# Side-chain replacements in a nanobody against a Bacillota nucleotidyltransferase domain

An aspartate on one of the target's strands marked the site, forming an acidic cluster with two others beside a loop rich in aromatic residues. The target was a polymerase beta nucleotidyltransferase domain-containing protein from Bacillota, and the binder was a 115-residue nanobody (VHH). All structures were computed, and every effect on binding was estimated from those models, not measured.

Target sequence: MLQWKIFSEPFMNANRIFPLQQKRVKQMVDYLSQDPNVQSITIFGSSITPQCHNESDLDMYVEIKEDKRFIHTYFDFLYDLWTNYTVDDQMLKEIQTKGVKVYERDAAG

Starting nanobody: QVQLVESGGALVQPGGSLRLSCAASGFDVDEVSVRWYRQAPGKEREWVAGMNSGVPYTSYEDSVKGRFTISRDDARNTVYLQMNSLKPEDTAVYYCNVKYSGEYWGQGTQVTVSS

A model of the two together, with the target as the first chain:
């Protein structure tokens, strides 16, 4: 399991995210976690590998309660976002096998 | 079903302009990032431009900055690539790409820049 030094503000499993992507993930976690529909956020693809580079996309899987469109806001990077309502079976298998959870809503309160 | 259809490719002289279209169905273009790629004969497919979902951020490969502009018409569910000051090295098949339920590509549109 690859681990890196943390260069961002802290979030769950930040040491498993390629350093260039850590601040971007933190921004997404901070934004998306404010929406009570969002239950968890998982990072997959190149952002969790040593092949990540400056132009790599940020690939995210977001588990949501209801199939609602996200409220849009500005980010100065490209990203791809799937939900439990949009992901296909092959991609979900990759996410479940290799993905790194970076946010999970506390169900117990 | 998710479908992407590129159009607008043509033969054009150097210095000319073209506008490519990527008409999407099966999803809304403002919900995903949309990217343009191109592939010249005998070369690997290369990224050209991208646009975020929602409130858009746009990004371009260095060789096309200032000449190409990606844009979106949400009402027509269509993404555009405005190509100005075209050069022979821009000759390629141009593809639009989205990652929605999976990764999808159009069939491509041929752009040829030749005198």
């Amino acid at each position: 399991m690859l681990q890196w030094k943390i260069f961002s503000e802290p979030f769950m499993n930040a040491n498993r995210i390629f350093p260039l992507q850590q601040k971007r993930v933190k921004q997404m976690v901070d934004y998306l976690s404010q929406d009570p529909n969002v239950q968890s956020i998982t990072i997959f693809g190149s952002s969790i590998t040593p092949q990540c580079h400056n132009e790599s996309d940020l690939d995210m899987y977001v588990e949501i309660k209801e199939d609602k469109r996200f409220i849009h806001t500005y980010f100065d990077f490209l990203y791809d976002l799937w939900t439990n309502y949009t992901v296909d079976d092959q991609m979900l298998k990759e996410i479940q096998t290799k993905g790194v959870k970076v946010y999970e809503r506390d169900a117990a309160g | 079903q998710v479908q992407l259809v590129e159009s607008g490719g043509a033969l054009v002289q150097p210095g000319g302009s073209l506008r490519l279209s990527c008409a999407a169905s099966g999803f809304d273009v403002d919900e995903v990032s949309v990217r343009w790629y191109r592939q010249a004969p005998g070369k690997e497919r290369e990224w050209v431009a991208g646009m975020n979902s929602g409130v858009p951020y746009t990004s371009y490969e260095d060789s096309v900055k200032g000449r190409f502009t990606i844009s979106r018409d949400d009402a027509r569910n269509t993404v555009y690539l405005q190509m100005n000051s075209l050069k022979p090295e821009d000759t390629a098949v141009y593809y639009c790409n989205v990652k929605y339920s999976g990764e999808y590509w159009g069939q491509g549109t041929q752009v040829t820049v030749s005198s």

Numbering runs sequentially along each chain and follows no antibody scheme. Initially, binder Arg35 (CDR1) and Lys99 (CDR3) formed salt bridges in the target's cluster of Asp57, Asp59 and Asp80. CDR2 lay along target residues 73 to 79, and binder Glu31 paired with target Arg69. All replacements were in the binder, and each variant was built on and compared with the reference, the best design up to that point.

## 1. Ser53Pro

Ser53 in CDR2 hydrogen-bonded to target Tyr79. With proline, predicted affinity increased, and the variant became the reference. Pro53 lay against target His72 and Tyr79, and framework Trp47 reached target Leu78, although binder Asn52 lost a backbone partner, target Phe75. A rigid nonpolar ring probably suited these aromatic neighbours better than a hydroxyl.

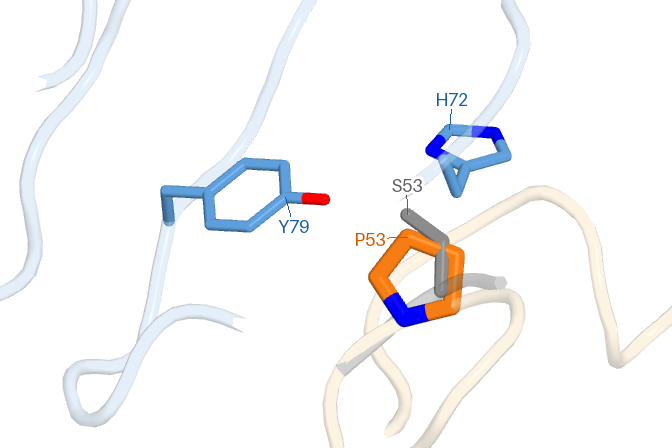
Ser53Pro beside target His72 and Tyr79, with the old side chain gray, the new one orange and target residues blue. Dashes in these pictures mark polar contacts in a single prediction; the discussion ignores those that don't recur across predictions.

## 2. Val55Thr

Val55 in CDR2 rested on target Tyr74. Threonine left predicted affinity essentially unchanged and was not kept. It only grazed Tyr74, suggesting that this contact contributed little.

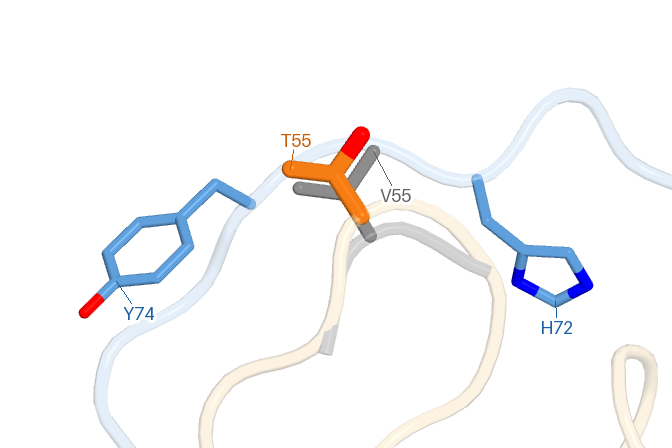
Val55Thr with target His72 and Tyr74.

## 3. Ser33Asp + Gly54Asp + Val55Leu

Ser33 in CDR1 hydrogen-bonded to the backbone of target Tyr79, Gly54 skimmed target His72, and Val55 contacted target Tyr74. The combination was predicted to weaken binding greatly. No reliable complex emerged. Added negative charge near an acidic site was a plausible but untested cause.

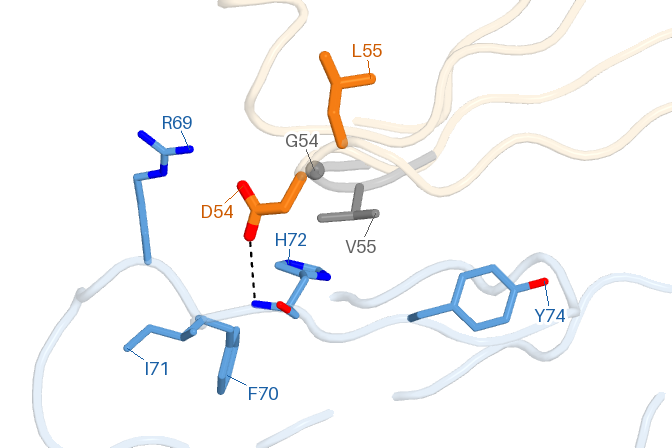
Gly54Asp and Val55Leu near target Arg69, His72 and Tyr74.

## 4. Gly54Thr + Ser101Met + Gly102Ser

Gly54 lay at the edge of target His72. In CDR3, Ser101 shared a backbone hydrogen bond with target Asp88, and Gly102 lightly touched target Trp82 and Asp88. Predicted affinity decreased. Thr54 met His72 and Met101 met target Thr86, while Ser102 remained peripheral. The backbone bond disappeared, which may have outweighed the added packing.

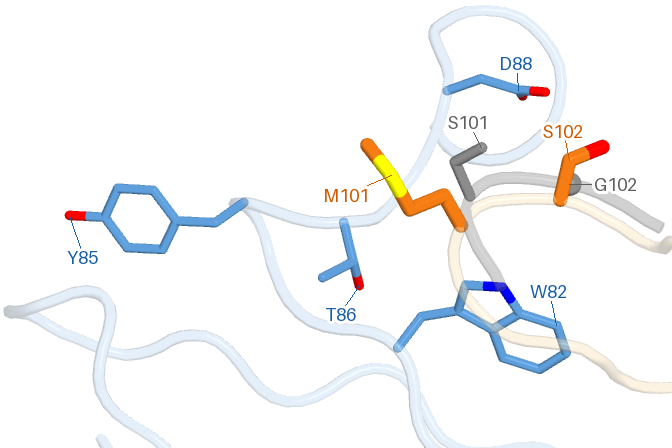
Ser101Met and Gly102Ser near target Trp82, Tyr85, Thr86 and Asp88.

## 5. Gly102Ser

Gly102, in marginal contact with target Trp82 and Asp88, was next replaced alone. Serine was predicted to strengthen binding and was carried forward. Unchanged contacts offered no explanation, though serine may have stiffened CDR3. The preceding loss therefore probably involved Thr54, Met101 or both.

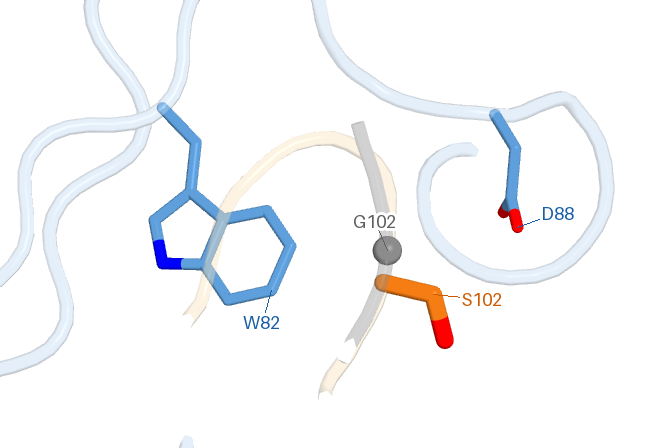
Gly102Ser with target Trp82 and Asp88.

## 6. Pro53Gln + Tyr57Asn + Ser59Asp

In CDR2, Pro53 contacted target His72 and Tyr79, and Ser59 brushed target Leu78. Tyr57 spanned target Tyr74 through Leu78 and hydrogen-bonded to the Asp76 backbone. Predicted affinity fell sharply. Gln53 kept both neighbours, but Asn57 reached only Tyr74 and the Phe75 backbone, and the binder's new Asp59 approached target Glu55. Lost aromatic coverage and charge repulsion could both have contributed.

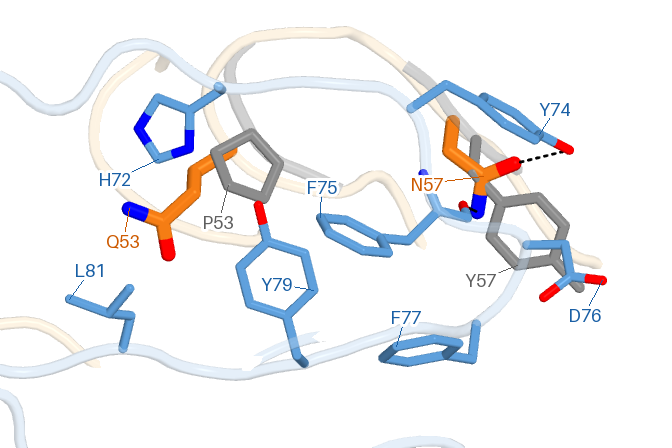
Tyr57Asn and Pro53Gln along target His72, Tyr74 to Phe77, Tyr79 and Leu81.

## 7. Gly50Val + Tyr57Trp + Ser102Ile

Gly50 in CDR2 sat just within reach of target Leu78, Tyr57 covered target residues 74 to 78, and Ser102 bordered target Trp82 and Asp88. A large decrease in predicted affinity followed. Val50 met Leu78, Trp57 retained only Tyr74 and Leu78, and Ile102 touched target Gln90. Binder Trp47 lost Leu78 and Ser101 lost its bond to Asp88, suggesting that the added bulk shifted the binder.

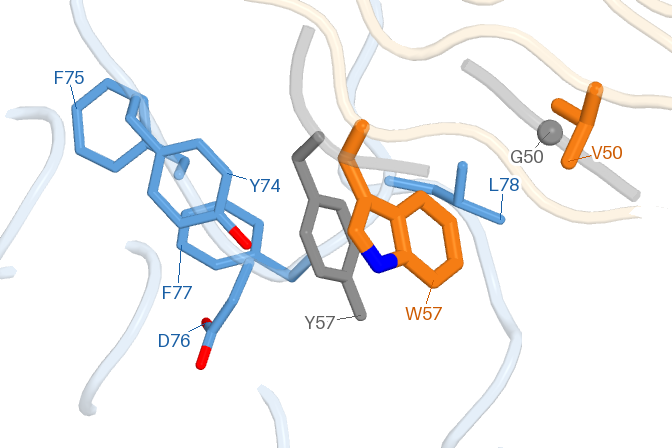
Tyr57Trp and Gly50Val against target Tyr74 to Leu78.

## 8. Val55Pro

Val55, which leaned on target Tyr74, was exchanged for proline. Predicted binding was about the same, so the reference stood. Pro55 added contacts with target His72 and Thr73, without evident benefit.

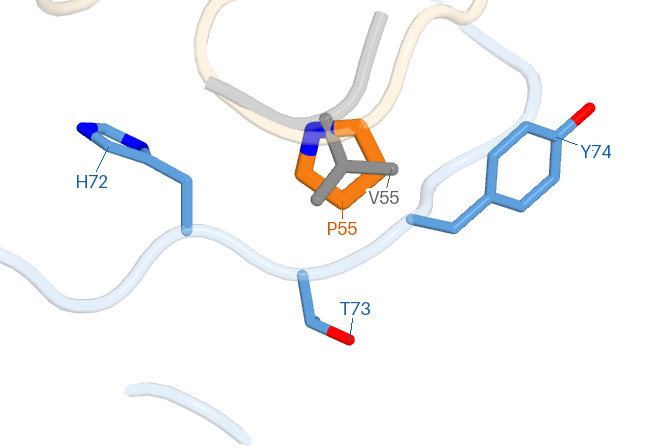
Val55Pro with target His72, Thr73 and Tyr74.

## 9. Gly50Leu + Val55Ile + Ser101Gly

Gly50 adjoined target Leu78, Val55 touched target Tyr74, and the Ser101 backbone bonded to target Asp88. Predicted affinity dropped steeply, and the binder could not be placed reliably. As in variant 7, position 50 may have lacked room for a larger residue, although glycine could also have loosened CDR3.

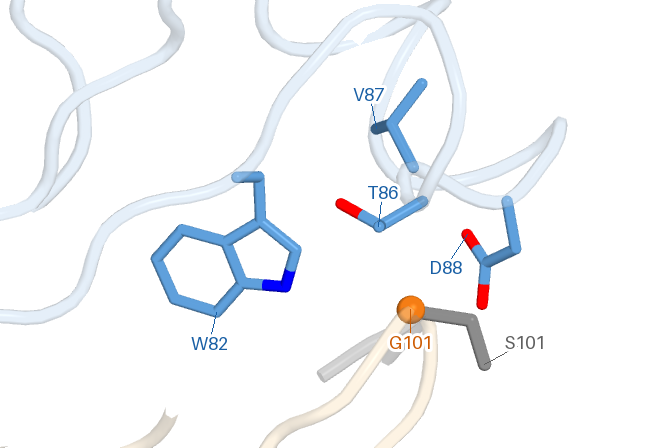
Ser101Gly near target Trp82, Thr86, Val87 and Asp88.

## 10. Asn52Glu + Tyr100Glu + Ser101Asp

Asn52 in CDR2 hydrogen-bonded to the backbone of target Phe77 and Tyr79 and lay against Leu78 and Tyr79. Tyr100 contacted target Thr86, and Ser101 bonded to target Asp88. These replacements were predicted to weaken binding severely. No dependable binding mode remained. The new carboxylates were probably repelled by the acidic surface, and glutamate lacks asparagine's side-chain hydrogen-bond donor.

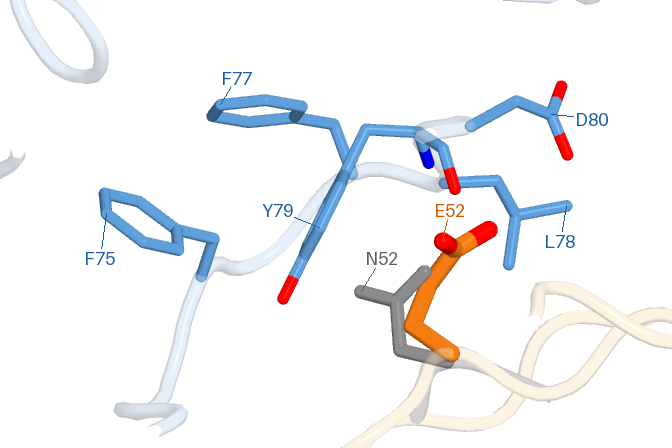
Asn52Glu, overlaid on the earlier design's pose, with target Phe75 and Phe77 to Asp80.

## 11. Glu31Trp + Asn52Val + Lys99Tyr

Glu31 paired with target Arg69, and Asn52 bonded to the target backbone. Lys99 bridged target Asp57, Asp59 and Asp80 and lay against Trp82. Predicted affinity decreased drastically, leaving the binder's position uncertain. None of the new side chains could reproduce those polar interactions, but their separate costs were not resolved.

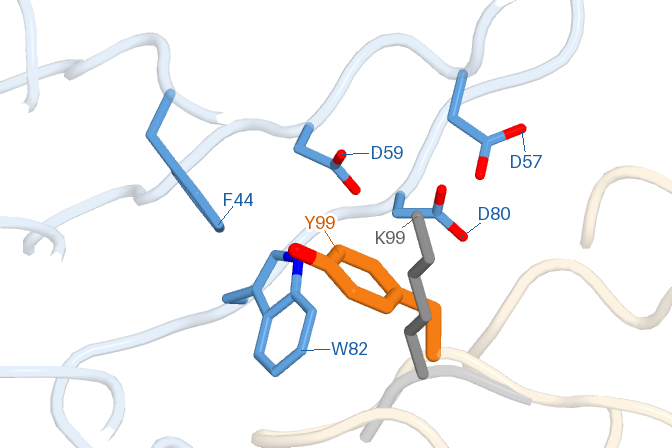
Lys99Tyr, overlaid on the earlier design's pose, with target Phe44, Asp57, Asp59, Asp80 and Trp82.

## 12. Met51Val

Met51 in CDR2 made only glancing contact with target Leu78. Valine had no appreciable effect on predicted affinity, and the reference was retained. Val51 was equally peripheral, consistent with a minor interface role.

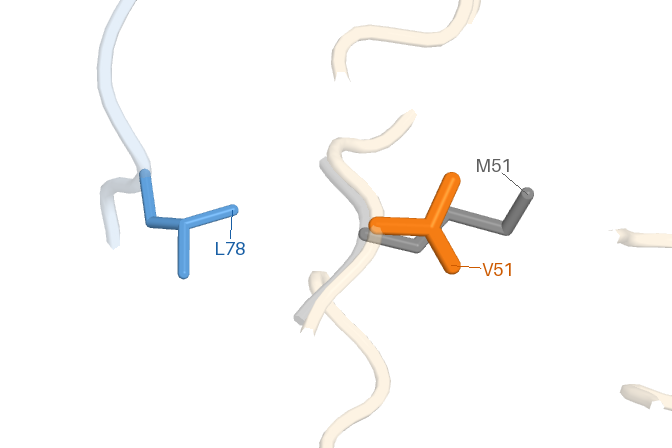
Met51Val near target Leu78.

## 13. Asp30Ser + Met51Val + Val55Pro

Asp30 in CDR1 formed a salt bridge with target Arg69, Met51 grazed target Leu78, and Val55 contacted target Tyr74. Predicted affinity increased, and all three replacements were adopted. Ser30 lightly touched target His72, binder Glu31 gained a hydrogen bond to it, and Pro55 spanned target residues 72 to 74. Because Val51 and Pro55 had each been neutral, the gain probably required Ser30 or arose from the combination.

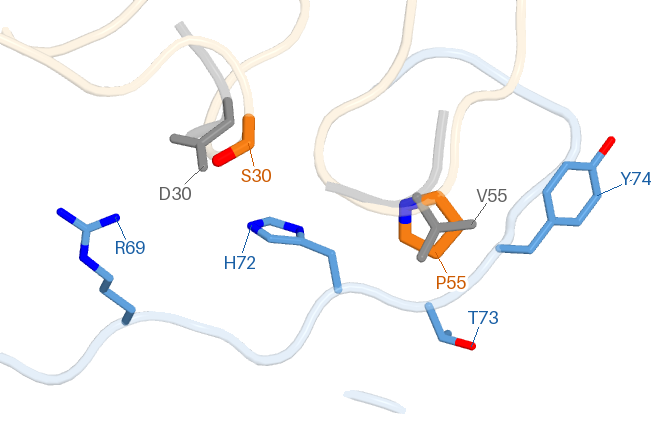
Val55Pro and Asp30Ser with target Arg69 and His72 to Tyr74.

## 14. Val32Tyr + Ser33Ala + Ser102Arg

Val32 in CDR1 had no consistent partner, Ser33 bonded to the backbone of target Tyr79, and Ser102 bordered target Trp82 and Asp88. The set was predicted to strengthen binding and became the reference. Tyr32 brushed target Leu81 and Thr86, Ala33 gave up the hydrogen bond, and Arg102 lay against Asp88. Positive charge may have suited the acidic surface, but no replacement was isolated.

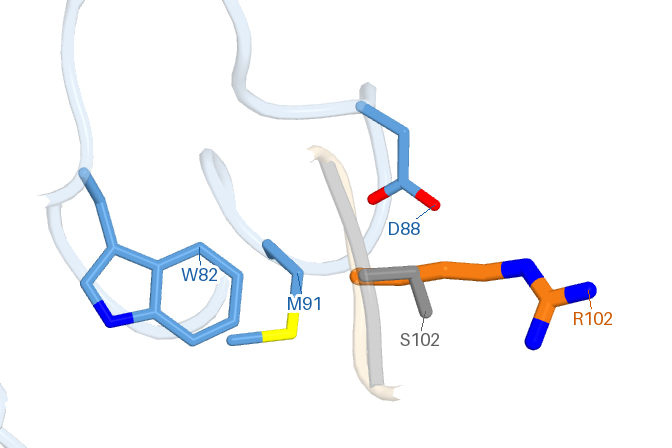
Ser102Arg with target Trp82, Asp88 and Met91.

## 15. Tyr57Phe

Tyr57 covered target Tyr74 through Leu78 and bonded to the Asp76 backbone. Predicted affinity held steady with phenylalanine, and tyrosine was kept. Phe57 preserved the packing without the hydrogen bond, implying that the ring mattered more than the hydroxyl.

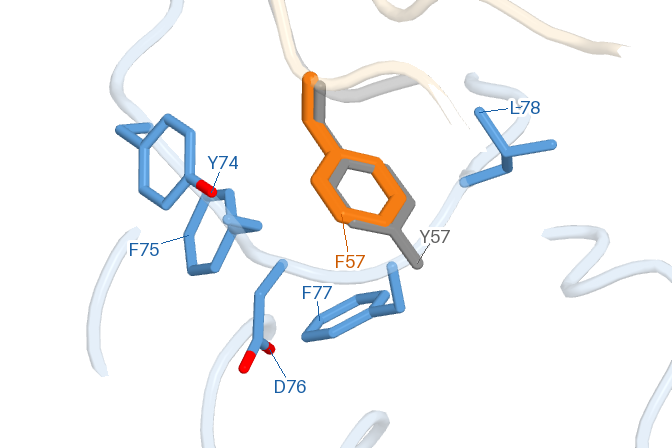
Tyr57Phe against target Tyr74 to Leu78.

## 16. Asp28Tyr + Ser30Asn + Tyr57Arg

In this reference, target Arg69 formed a salt bridge with Asp28 of CDR1 and a hydrogen bond with Ser30, while Tyr57 covered the aromatic loop. Predicted binding was much weaker. Tyr28 scarcely reached Arg69, Asn30 had no stable partner, and binder Glu31 lost target His72. Arg57 touched target Tyr74 and formed a salt bridge with Asp76, which apparently could not offset the lost packing and CDR1 bonds.

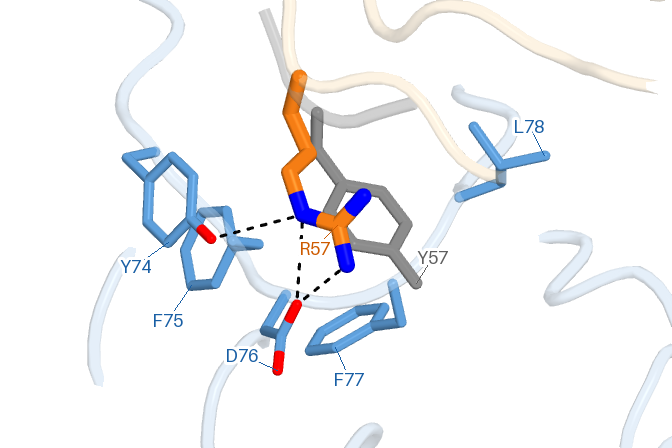
Tyr57Arg against target Tyr74 to Leu78.

## 17. Tyr32Trp + Asn52Asp + Pro55Lys

Tyr32 skirted target Leu81 and Thr86, Asn52 bonded to the backbone of target Phe77 and Tyr79, and Pro55 rested on target Thr73 and Tyr74. Predicted affinity decreased greatly. The modelled complex was unreliable, as in both earlier variants lacking Asn52. Aspartate matches asparagine's shape but lacks its donor group, a possible cause that the accompanying replacements left unconfirmed.

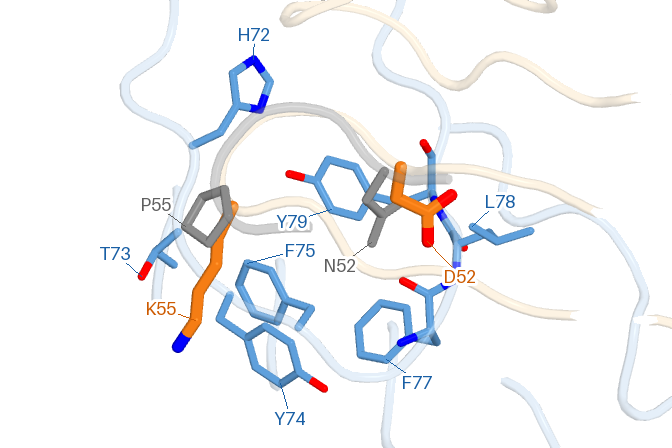
Asn52Asp and Pro55Lys, overlaid on the earlier design's pose, with target His72 to Phe75 and Phe77 to Tyr79.

## 18. Ser101Ala

Ser101 engaged target Asp88 backbone to backbone. Alanine was neutral for predicted affinity and was not adopted. The bond persisted, indicating that it did not need the serine hydroxyl.

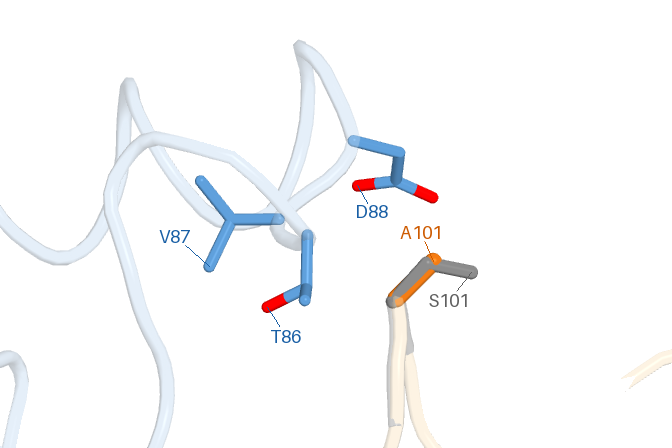
Ser101Ala near target Thr86, Val87 and Asp88.

## 19. Arg35Tyr + Tyr57Trp + Arg102Trp

Arg35 formed salt bridges with target Asp57 and Asp80, Tyr57 spanned target residues 74 to 78, and Arg102 contacted target Asp88. The variant was predicted to weaken binding substantially. Tyr35 made only hydrogen bonds to the two aspartates, Trp57 kept the loop packing, and Trp102 met target Met91 while Ser101 lost its bond to Asp88. Removing two positive charges and that bond probably contributed.

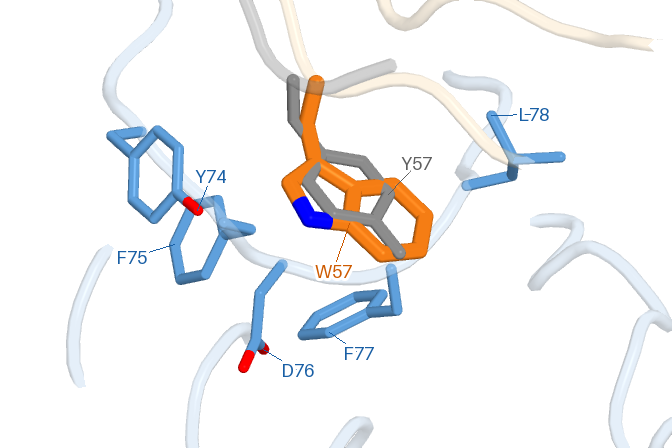
Tyr57Trp against target Tyr74 to Leu78.

## The resulting design

Variant 14 was the best overall, with a confidently modelled interface and far higher predicted affinity than the start. It carried Asp30Ser + Val32Tyr + Ser33Ala + Met51Val + Ser53Pro + Val55Pro + Gly102Arg.

Final nanobody: QVQLVESGGALVQPGGSLRLSCAASGFDVSEYAVRWYRQAPGKEREWVAGVNPGPPYTSYEDSVKGRFTISRDDARNTVYLQMNSLKPEDTAVYYCNVKYSREYWGQGTQVTVSS

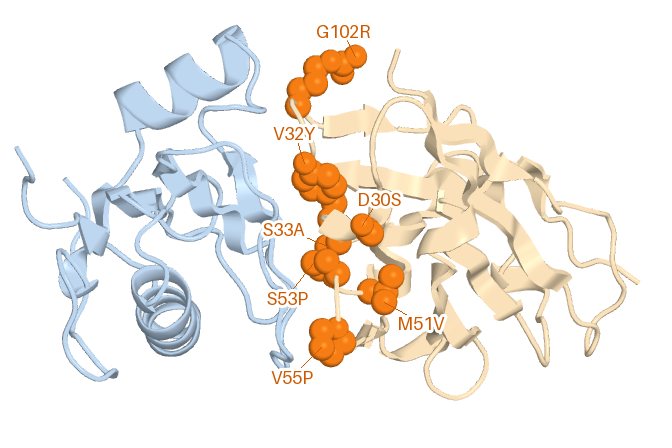
The final complex, with the target pale blue, the binder pale orange and side chains that differ from the start as orange spheres.

## What the predictions favored

The predictions favored positive residues facing the target's aspartate cluster, supplied by binder Arg35 and Lys99, with Arg102 beside target Asp88. Target Arg69 was the exception, drawing binder Asp28, Ser30 and Glu31.

Along the aromatic loop, the favored binder residues were asparagine at 52 for backbone hydrogen bonds, proline at 53, and tyrosine or phenylalanine at 57. Serine or alanine at 101 preserved the backbone bond to target Asp88. Positions 51 and 55 tolerated modest changes.

The models argued against adding acidic residues, enlarging Gly50, replacing Asn52, or removing the ring at 57 or the charges at 35 and 99. These cautions came from combined replacements, so the blame attached to any one position remained an inference.